Student: The target is the RsbT co-antagonist protein RsbRD N-terminal domain-containing protein from Actinomycetota.

Target sequence: MLTRRFIKMIETRADKVAKLWLKEVRQSKYTPTYHRFPEELLFERAMAIYERLGYWLSPETKKEEIRHFYMNLGARRFQEGFKLDEVIMAIILLKRYLWLEVLSEGLTSTNLELYQALELNNQVVLYFDRSIYYTTQGFMEALESAQAVGQV

Starting minibinder: SEEEALEELDRILKRVNEADFSDISARDDFQEELDDILIKHGNNPKVAEKIVKIAKRVGRRFREAQRKARQ

Structure prediction before any mutation:
Amino acid sequence: MLTRRFIKMIETRADKVAKLWLKEVRQSKYTPTYHRFPEELLFERAMAIYERLGYWLSPETKKEEIRHFYMNLGARRFQEGFKLDEVIMAIILLKRYLWLEVLSEGLTSTNLELYQALELNNQVVLYFDRSIYYTTQGFMEALESAQAVGQV
Amino acid sequence: SEEEALEELDRILKRVNEADFSDISARDDFQEELDDILIKHGNNPKVAEKIVKIAKRVGRRFREAQRKARQ
Repeated sequence: MLTRRFIKMIETRADKVAKLWLKEVRQSKYTPTYHRFPEELLFERAMAIYERLGYWLSPETKKEEIRHFYMNLGARRFQEGFKLDEVIMAIILLKRYLWLEVLSEGLTSTNLELYQALELNNQVVLYFDRSIYYTTQGFMEALESAQAVGQV
Repeated sequence: SEEEALEELDRILKRVNEADFSDISARDDFQEELDDILIKHGNNPKVAEKIVKIAKRVGRRFREAQRKARQ
């Protein structure tokens, strides 16, 4: 299936896509804290998504495992001193560079291939929308807990 | 302290060298352990450098295991 082929392609090229993402987050005005965070750690964070893309997108993967991963991610980004808006932008950029790599293969205009590309996009959009939602929850819970301890 | 953090990282590295990375959770668990130390001691250059070294090894061990599983 075309969708499985693209997922496999991204997993095979994960290091390339992760490096493109890394270059962007280290220069974008929307992700300033990423400019000074260790590159090698950022690279491995992107690899955790791209090199297991099939796992993350699979309908057989338990939703609670995905929720737990992104809740923890959000809380840890807060503890590491990132701002919420830049964490969200970094996730949006993960989706962007994934899609740019898919498009680099040159999709044909056949109705079958177009339909399969739309199905892949639907899966990718759903996954990243959920990841953003859970990351926001985890970040906000950590922020609110820190504010309660520190008081006004 | 720096010494305690470096000793903990040595213990983690030993566990990384012995771990079975066919289990996806092993990588995630080690990354979480390293993040915990980074949050507490990341301002220390020696600790941060060692965290980076171990994180790279975790990633390499995981990719090797995944490549073999796909054979």

Tutor: Every structure and outcome here is predicted, and none is measured.

Student: With R27K in the binder, is binding tightened or loosened?

Tutor: Neither, by the prediction, so the starting design remains the running best. Lys27, on helix 2, keeps the salt bridge to target Glu51. It loses arginine's hydrogen bond to the target's Ala48 backbone and its packing against target Ala48 and Arg52, which therefore seem dispensable.

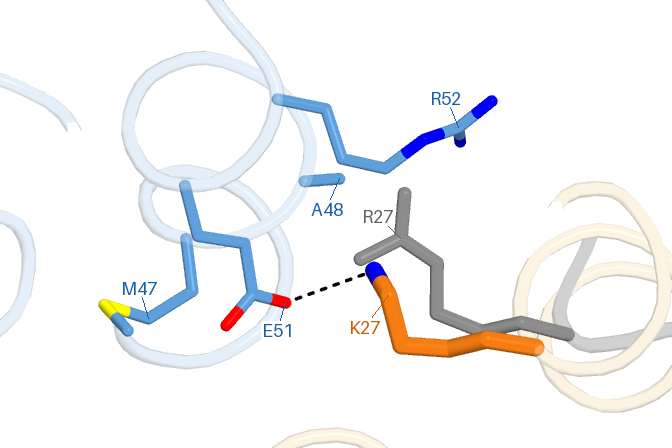
R27K near target Met47, Ala48, Glu51 and Arg52, with the old side chain gray, the new one orange and target residues blue. Throughout, dashed lines are the polar contacts of just the one model drawn; some don't hold up in repeat predictions, and the text doesn't count them.

Student: Does R63T strengthen or weaken the complex?

Tutor: It is predicted to weaken it greatly. The binder's Arg63, on helix 3, forms salt bridges with target Glu44 and Glu51 and lies against Met47. Threonine is probably too short, and lacks the charge, to do this job, and no reliable bound arrangement emerges.

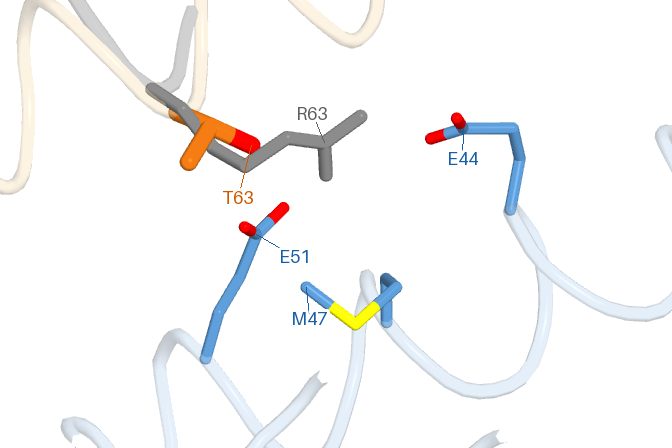
R63T overlaid on the earlier pose, with target Glu44, Met47 and Glu51.

Student: Would R63Y hurt how this binder sticks?

Tutor: Yes, it's predicted to hurt badly, and the binder's placement is again uncertain. Tyrosine is large but neutral, which suggests that bulk cannot replace arginine's charged tip between the target's glutamates.

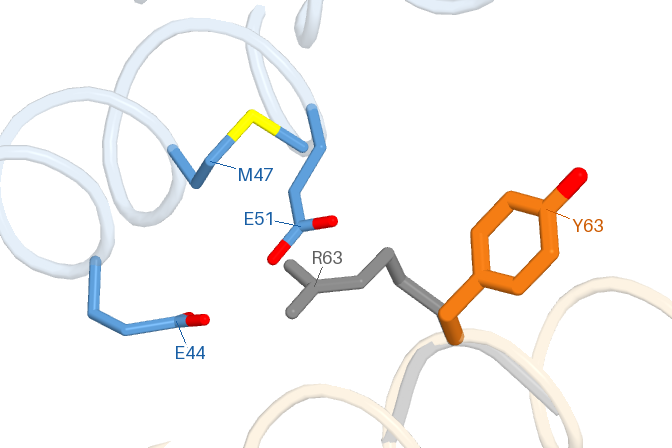
R63Y overlaid on the earlier pose, with target Glu44, Met47 and Glu51.

Student: Where does D36E with G59R stand relative to the running best?

Tutor: Far behind in predicted binding. Originally, binder Asp36 pairs with target Arg76, and binder Gly59 just grazes target Glu44. Arginine may crowd the space that glycine leaves open, but without a trustworthy structure or separate variants, neither mutation can be blamed.

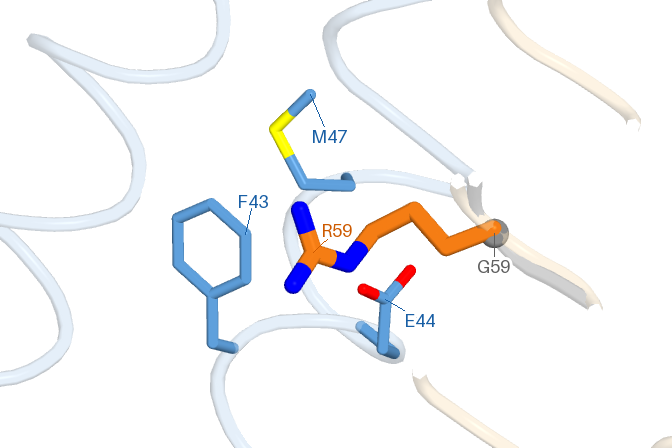
G59R overlaid on the earlier pose, with target Phe43, Glu44 and Met47.

Student: With E32D, A55H and R63N, is binding tightened or loosened?

Tutor: Greatly loosened, the prediction says, with no dependable pose. Beforehand, binder Glu32 pairs with target Arg76, and binder Ala55 sits lightly beside target Leu41 and Glu44. Losing the binder's Arg63 could be enough, given the earlier steps, though the other mutations may contribute.

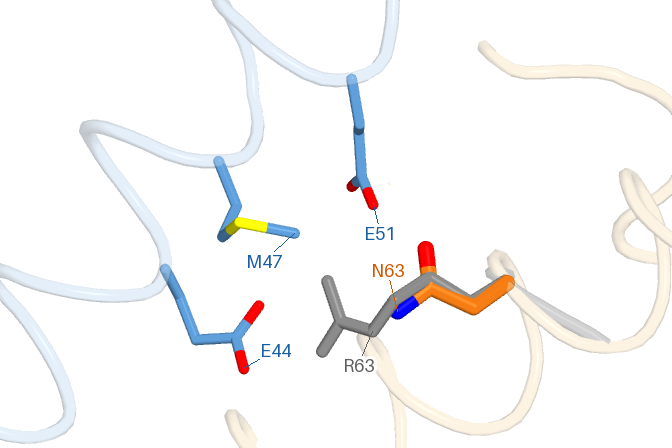
R63N overlaid on the earlier pose, with target Glu44, Met47 and Glu51.

Student: Do E32R, I39G and F62L together strengthen or weaken the complex?

Tutor: They weaken the modelled complex severely. Reversing the charge at binder position 32 removes the salt bridge to target Arg76. Glycine gives up isoleucine's packing against target Gln79, and leucine hardly reaches target Glu51, where phenylalanine rests on both Glu51 and Arg52. Binder Leu38 also leaves target Leu41. These losses cannot be weighed separately.

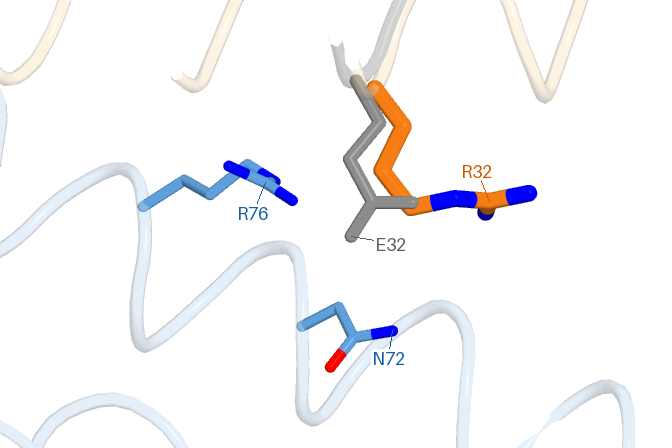
E32R beside target Asn72 and Arg76.

Student: Would A55Y hurt binding?

Tutor: No, the prediction shows no real effect, and it is not kept. Unlike alanine, the binder's Tyr55 presses against target Leu41 and Glu44 and hydrogen bonds to Arg45. However, binder Glu32 loses its salt bridge to target Arg76, and binder Ile51 its contact with target Leu41. Gains and losses may cancel.

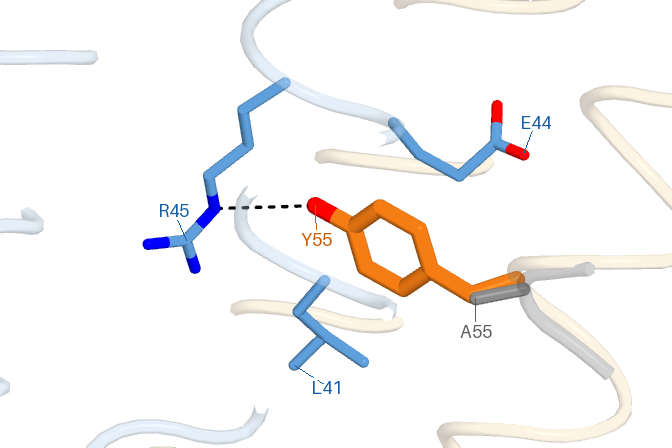
A55Y beside target Leu41, Glu44 and Arg45.

Student: Where does the variant with E32H, D36E and L38K stand?

Tutor: Far behind the running best in computed binding, with no convincing placement. The first two mutations alter helix 2 partners of target Arg76. The third puts a charge where leucine meets the target's hydrophobic Phe37 and Leu41. Either disturbance could be costly.

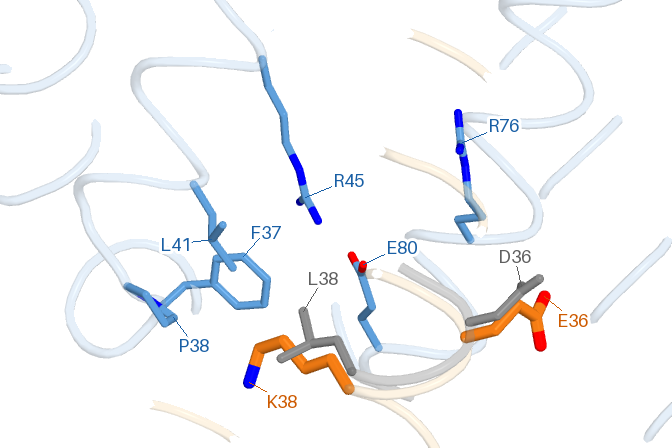
L38K and D36E with target Phe37, Pro38, Leu41, Arg45, Arg76 and Glu80.

Student: With L38F and K56R, is binding tightened or loosened?

Tutor: Loosened, by the look of the prediction. Binder Phe38 keeps leucine's partners and adds target Pro38, while binder Arg56 turns lysine's packing against target Glu40 into a salt bridge. Binder Asp28 loses its pairing with target Arg52, but the contacts don't readily explain the decline.

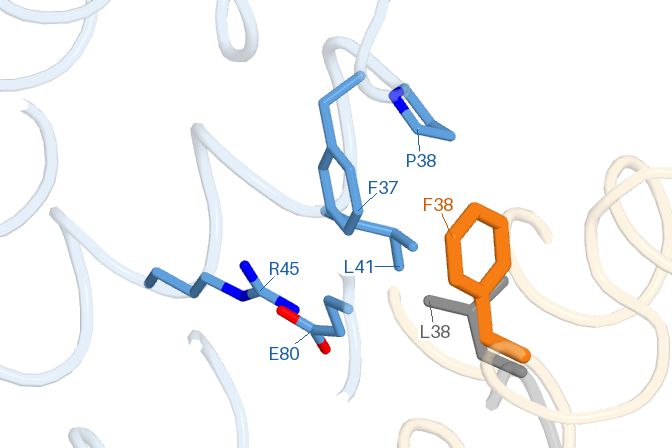
L38F with target Phe37, Pro38, Leu41, Arg45 and Glu80.

Student: Does D28E strengthen or weaken the complex?

Tutor: It is predicted to do neither, so the binder keeps Asp28. The longer glutamate abandons the salt bridge to target Arg52 and only brushes target Trp56 and Phe69. That bridge apparently contributes little.

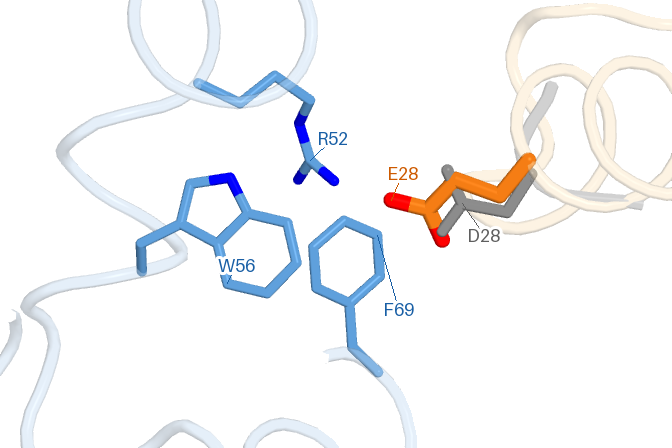
D28E with target Arg52, Trp56 and Phe69.

Student: Would L38W, A55Y and G59E hurt how the binder sticks?

Tutor: Yes, they're predicted to hurt greatly, leaving the bound structure unresolved. A55Y alone is tolerated, so suspicion falls on the others or the combination. Tryptophan may be too bulky beside target Phe37 and Leu41, and replacing glycine with glutamate could bring repulsion from target Glu44.

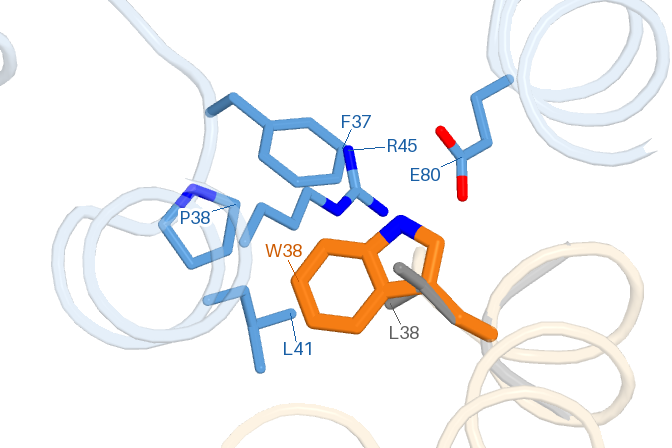
L38W overlaid on the earlier pose, with target Phe37, Pro38 and Leu41.

Student: Where does I39Q stand relative to the running best?

Tutor: Behind it in predicted binding. The polar glutamine still rests against target Gln79, as isoleucine does. Along helix 2, though, Glu32 loses its salt bridge to target Arg76, and Asp35 its bridge to target Arg77. Isoleucine may help seat this stretch of the binder.

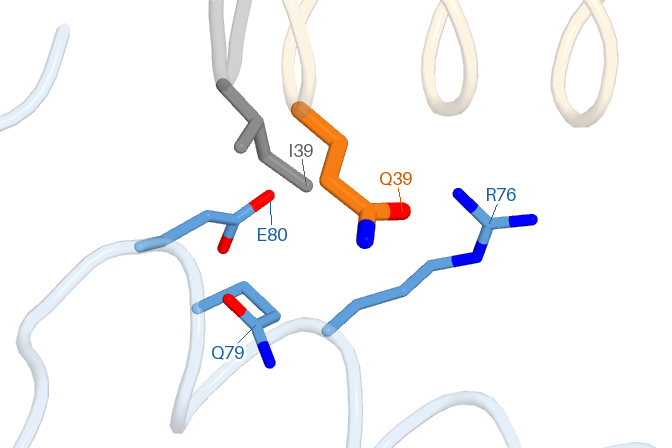
I39Q beside target Arg76, Gln79 and Glu80.

Student: With A48K, is binding tightened or loosened?

Tutor: Tightened, according to the prediction, and this becomes the running best. The binder's Ala48, on helix 3, has no lasting contact, whereas lysine reaches target Pro38. Its long hydrocarbon stem plausibly suits the proline ring. Binder Arg27 also no longer sits close to the like charge of target Arg52, which may help. The gain comes despite binder Asp28 parting from target Arg52, and binder Leu38 from target Leu41.

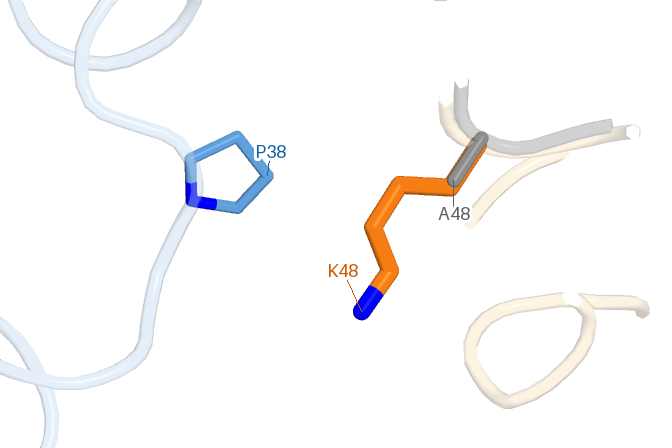
A48K beside target Pro38.

Student: With A48K carried forward, does R63H strengthen or weaken the complex?

Tutor: It sharply weakens the predicted complex, and no credible pose remains. Histidine is shorter than arginine and mostly uncharged, so it probably cannot span target Glu44 and Glu51.

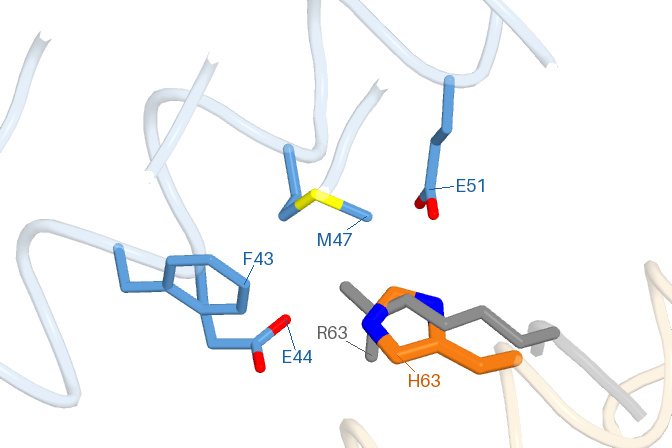
R63H with target Phe43, Glu44, Met47 and Glu51.

Student: Would E32A with R63K hurt binding?

Tutor: Yes, a large loss is predicted. Alanine gives up the binder's hydrogen bond to target Asn72 and its salt bridge from this position to target Arg76. Binder Lys63, though positive, holds no stable contact, and binder Lys56 leaves target Glu40. New contacts from binder Ile24 and Asp28 around target Arg52 don't compensate. Charge alone seems insufficient at position 63, although E32A clouds that inference.

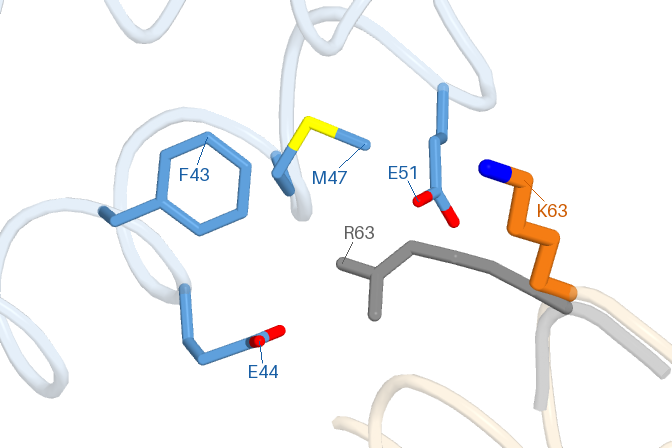
R63K with target Phe43, Glu44, Met47 and Glu51.

Student: Where does I24F with E32N stand?

Tutor: Ahead of the running best in predicted binding, so both are carried forward. Binder Phe24 retains isoleucine's contact with target Arg52 but not with target Tyr55. Binder Asn32 still hydrogen bonds to target Asn72 and lies against Arg76, trading the salt bridge for a backbone hydrogen bond with that arginine. A neutral amide seems to serve here, but neither mutation can take sole credit.

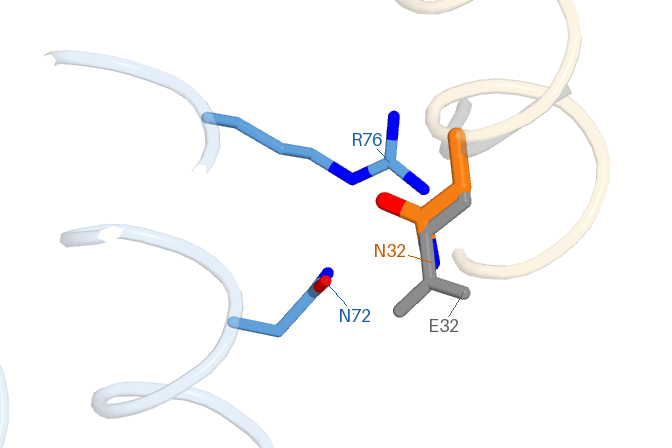
E32N beside target Asn72 and Arg76.

Student: With R27Y, Q31E and A69K added, is binding tightened or loosened?

Tutor: Tightened in the prediction, and all three join the running best. Binder Tyr27 exchanges arginine's contacts with target Ala48 and Glu51 for hydrogen bonds to the side chain and backbone of target Glu44. Binder Glu31 puts a like charge near that glutamate, which glutamine only skims, and binder position 69 has no steady contact either way.

Elsewhere, binder Phe24 gains target Ala48, binder Val52 gains target Pro38, and binder Asp35 switches a salt bridge from target Arg77 to Arg76. Tyrosine is a tempting explanation, but no step isolates it.

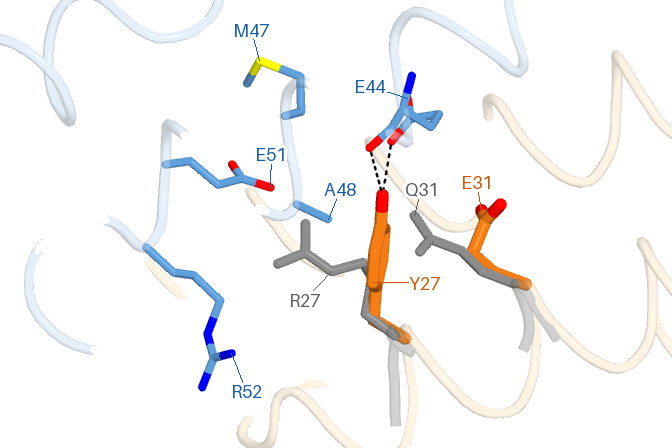
R27Y and Q31E with target Glu44, Met47, Ala48, Glu51 and Arg52.

Student: Do D35N and L38I strengthen or weaken the complex?

Tutor: They are predicted to weaken it greatly, with no reliable placement, and are dropped. Binder Asp35 bridges target Arg45 and Arg76, and asparagine removes the charge that presumably holds it there. Isoleucine branches closer to the backbone than leucine and may also fit target Phe37 less well.

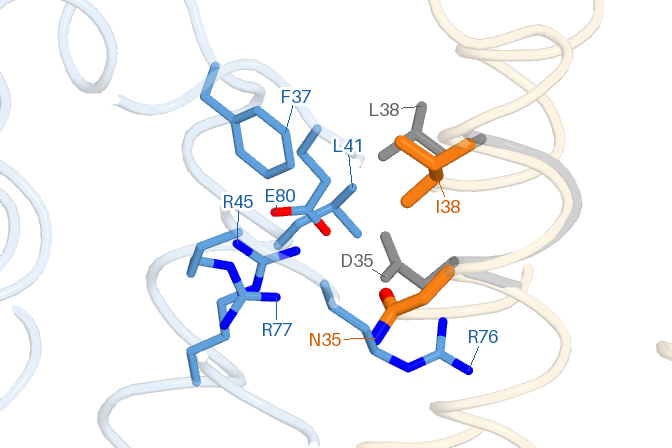
D35N and L38I overlaid on the earlier pose, with target Phe37, Leu41, Arg45, Arg76, Arg77 and Glu80.

Student: Which design is best overall?

Tutor: The one carrying I24F, R27Y, Q31E, E32N, A48K and A69K. Its predicted binding is far better than the starting design's, and its interface is modelled with confidence.

Final sequence: SEEEALEELDRILKRVNEADFSDFSAYDDFENELDDILIKHGNNPKVKEKIVKIAKRVGRRFREAQRKKRQ

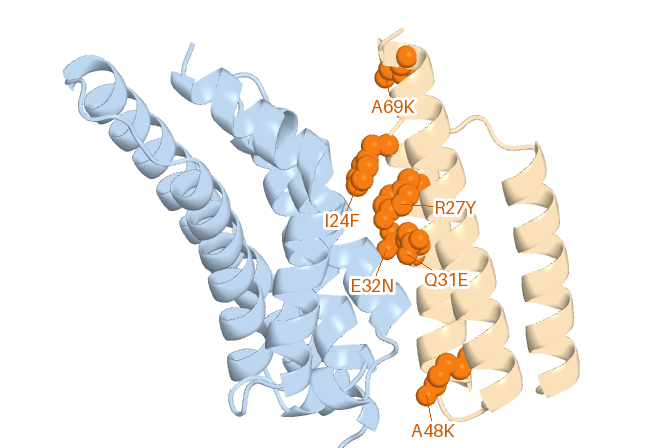
The final complex, with the target pale blue, the binder pale orange and side chains that differ from the start as orange spheres.

Student: What does this target want from a binder?

Tutor: The predictions most clearly favor arginine at binder position 63, spanning target Glu44 and Glu51 and lying against Met47. Helix 3 also benefits from Lys48 reaching target Pro38, while its hydrophobic Ile51 and Val52 cover target Leu41 and its Phe62 rests on target Glu51.

On helix 2, they favor isoleucine over glutamine at 39. With less certainty, because the mutations come in groups, they favor aspartates at 35 and 36 facing the target's arginines, leucine at 38, a hydrogen-bonding asparagine at 32, and the aromatic Phe24 and Tyr27.

They argue against replacing the binder's Arg63, and against combinations that neutralize position 35, make 32 or 38 positive, or put a large charged side chain in place of Gly59. Extra contacts from a bigger residue may bring no predicted gain when others are lost along the way.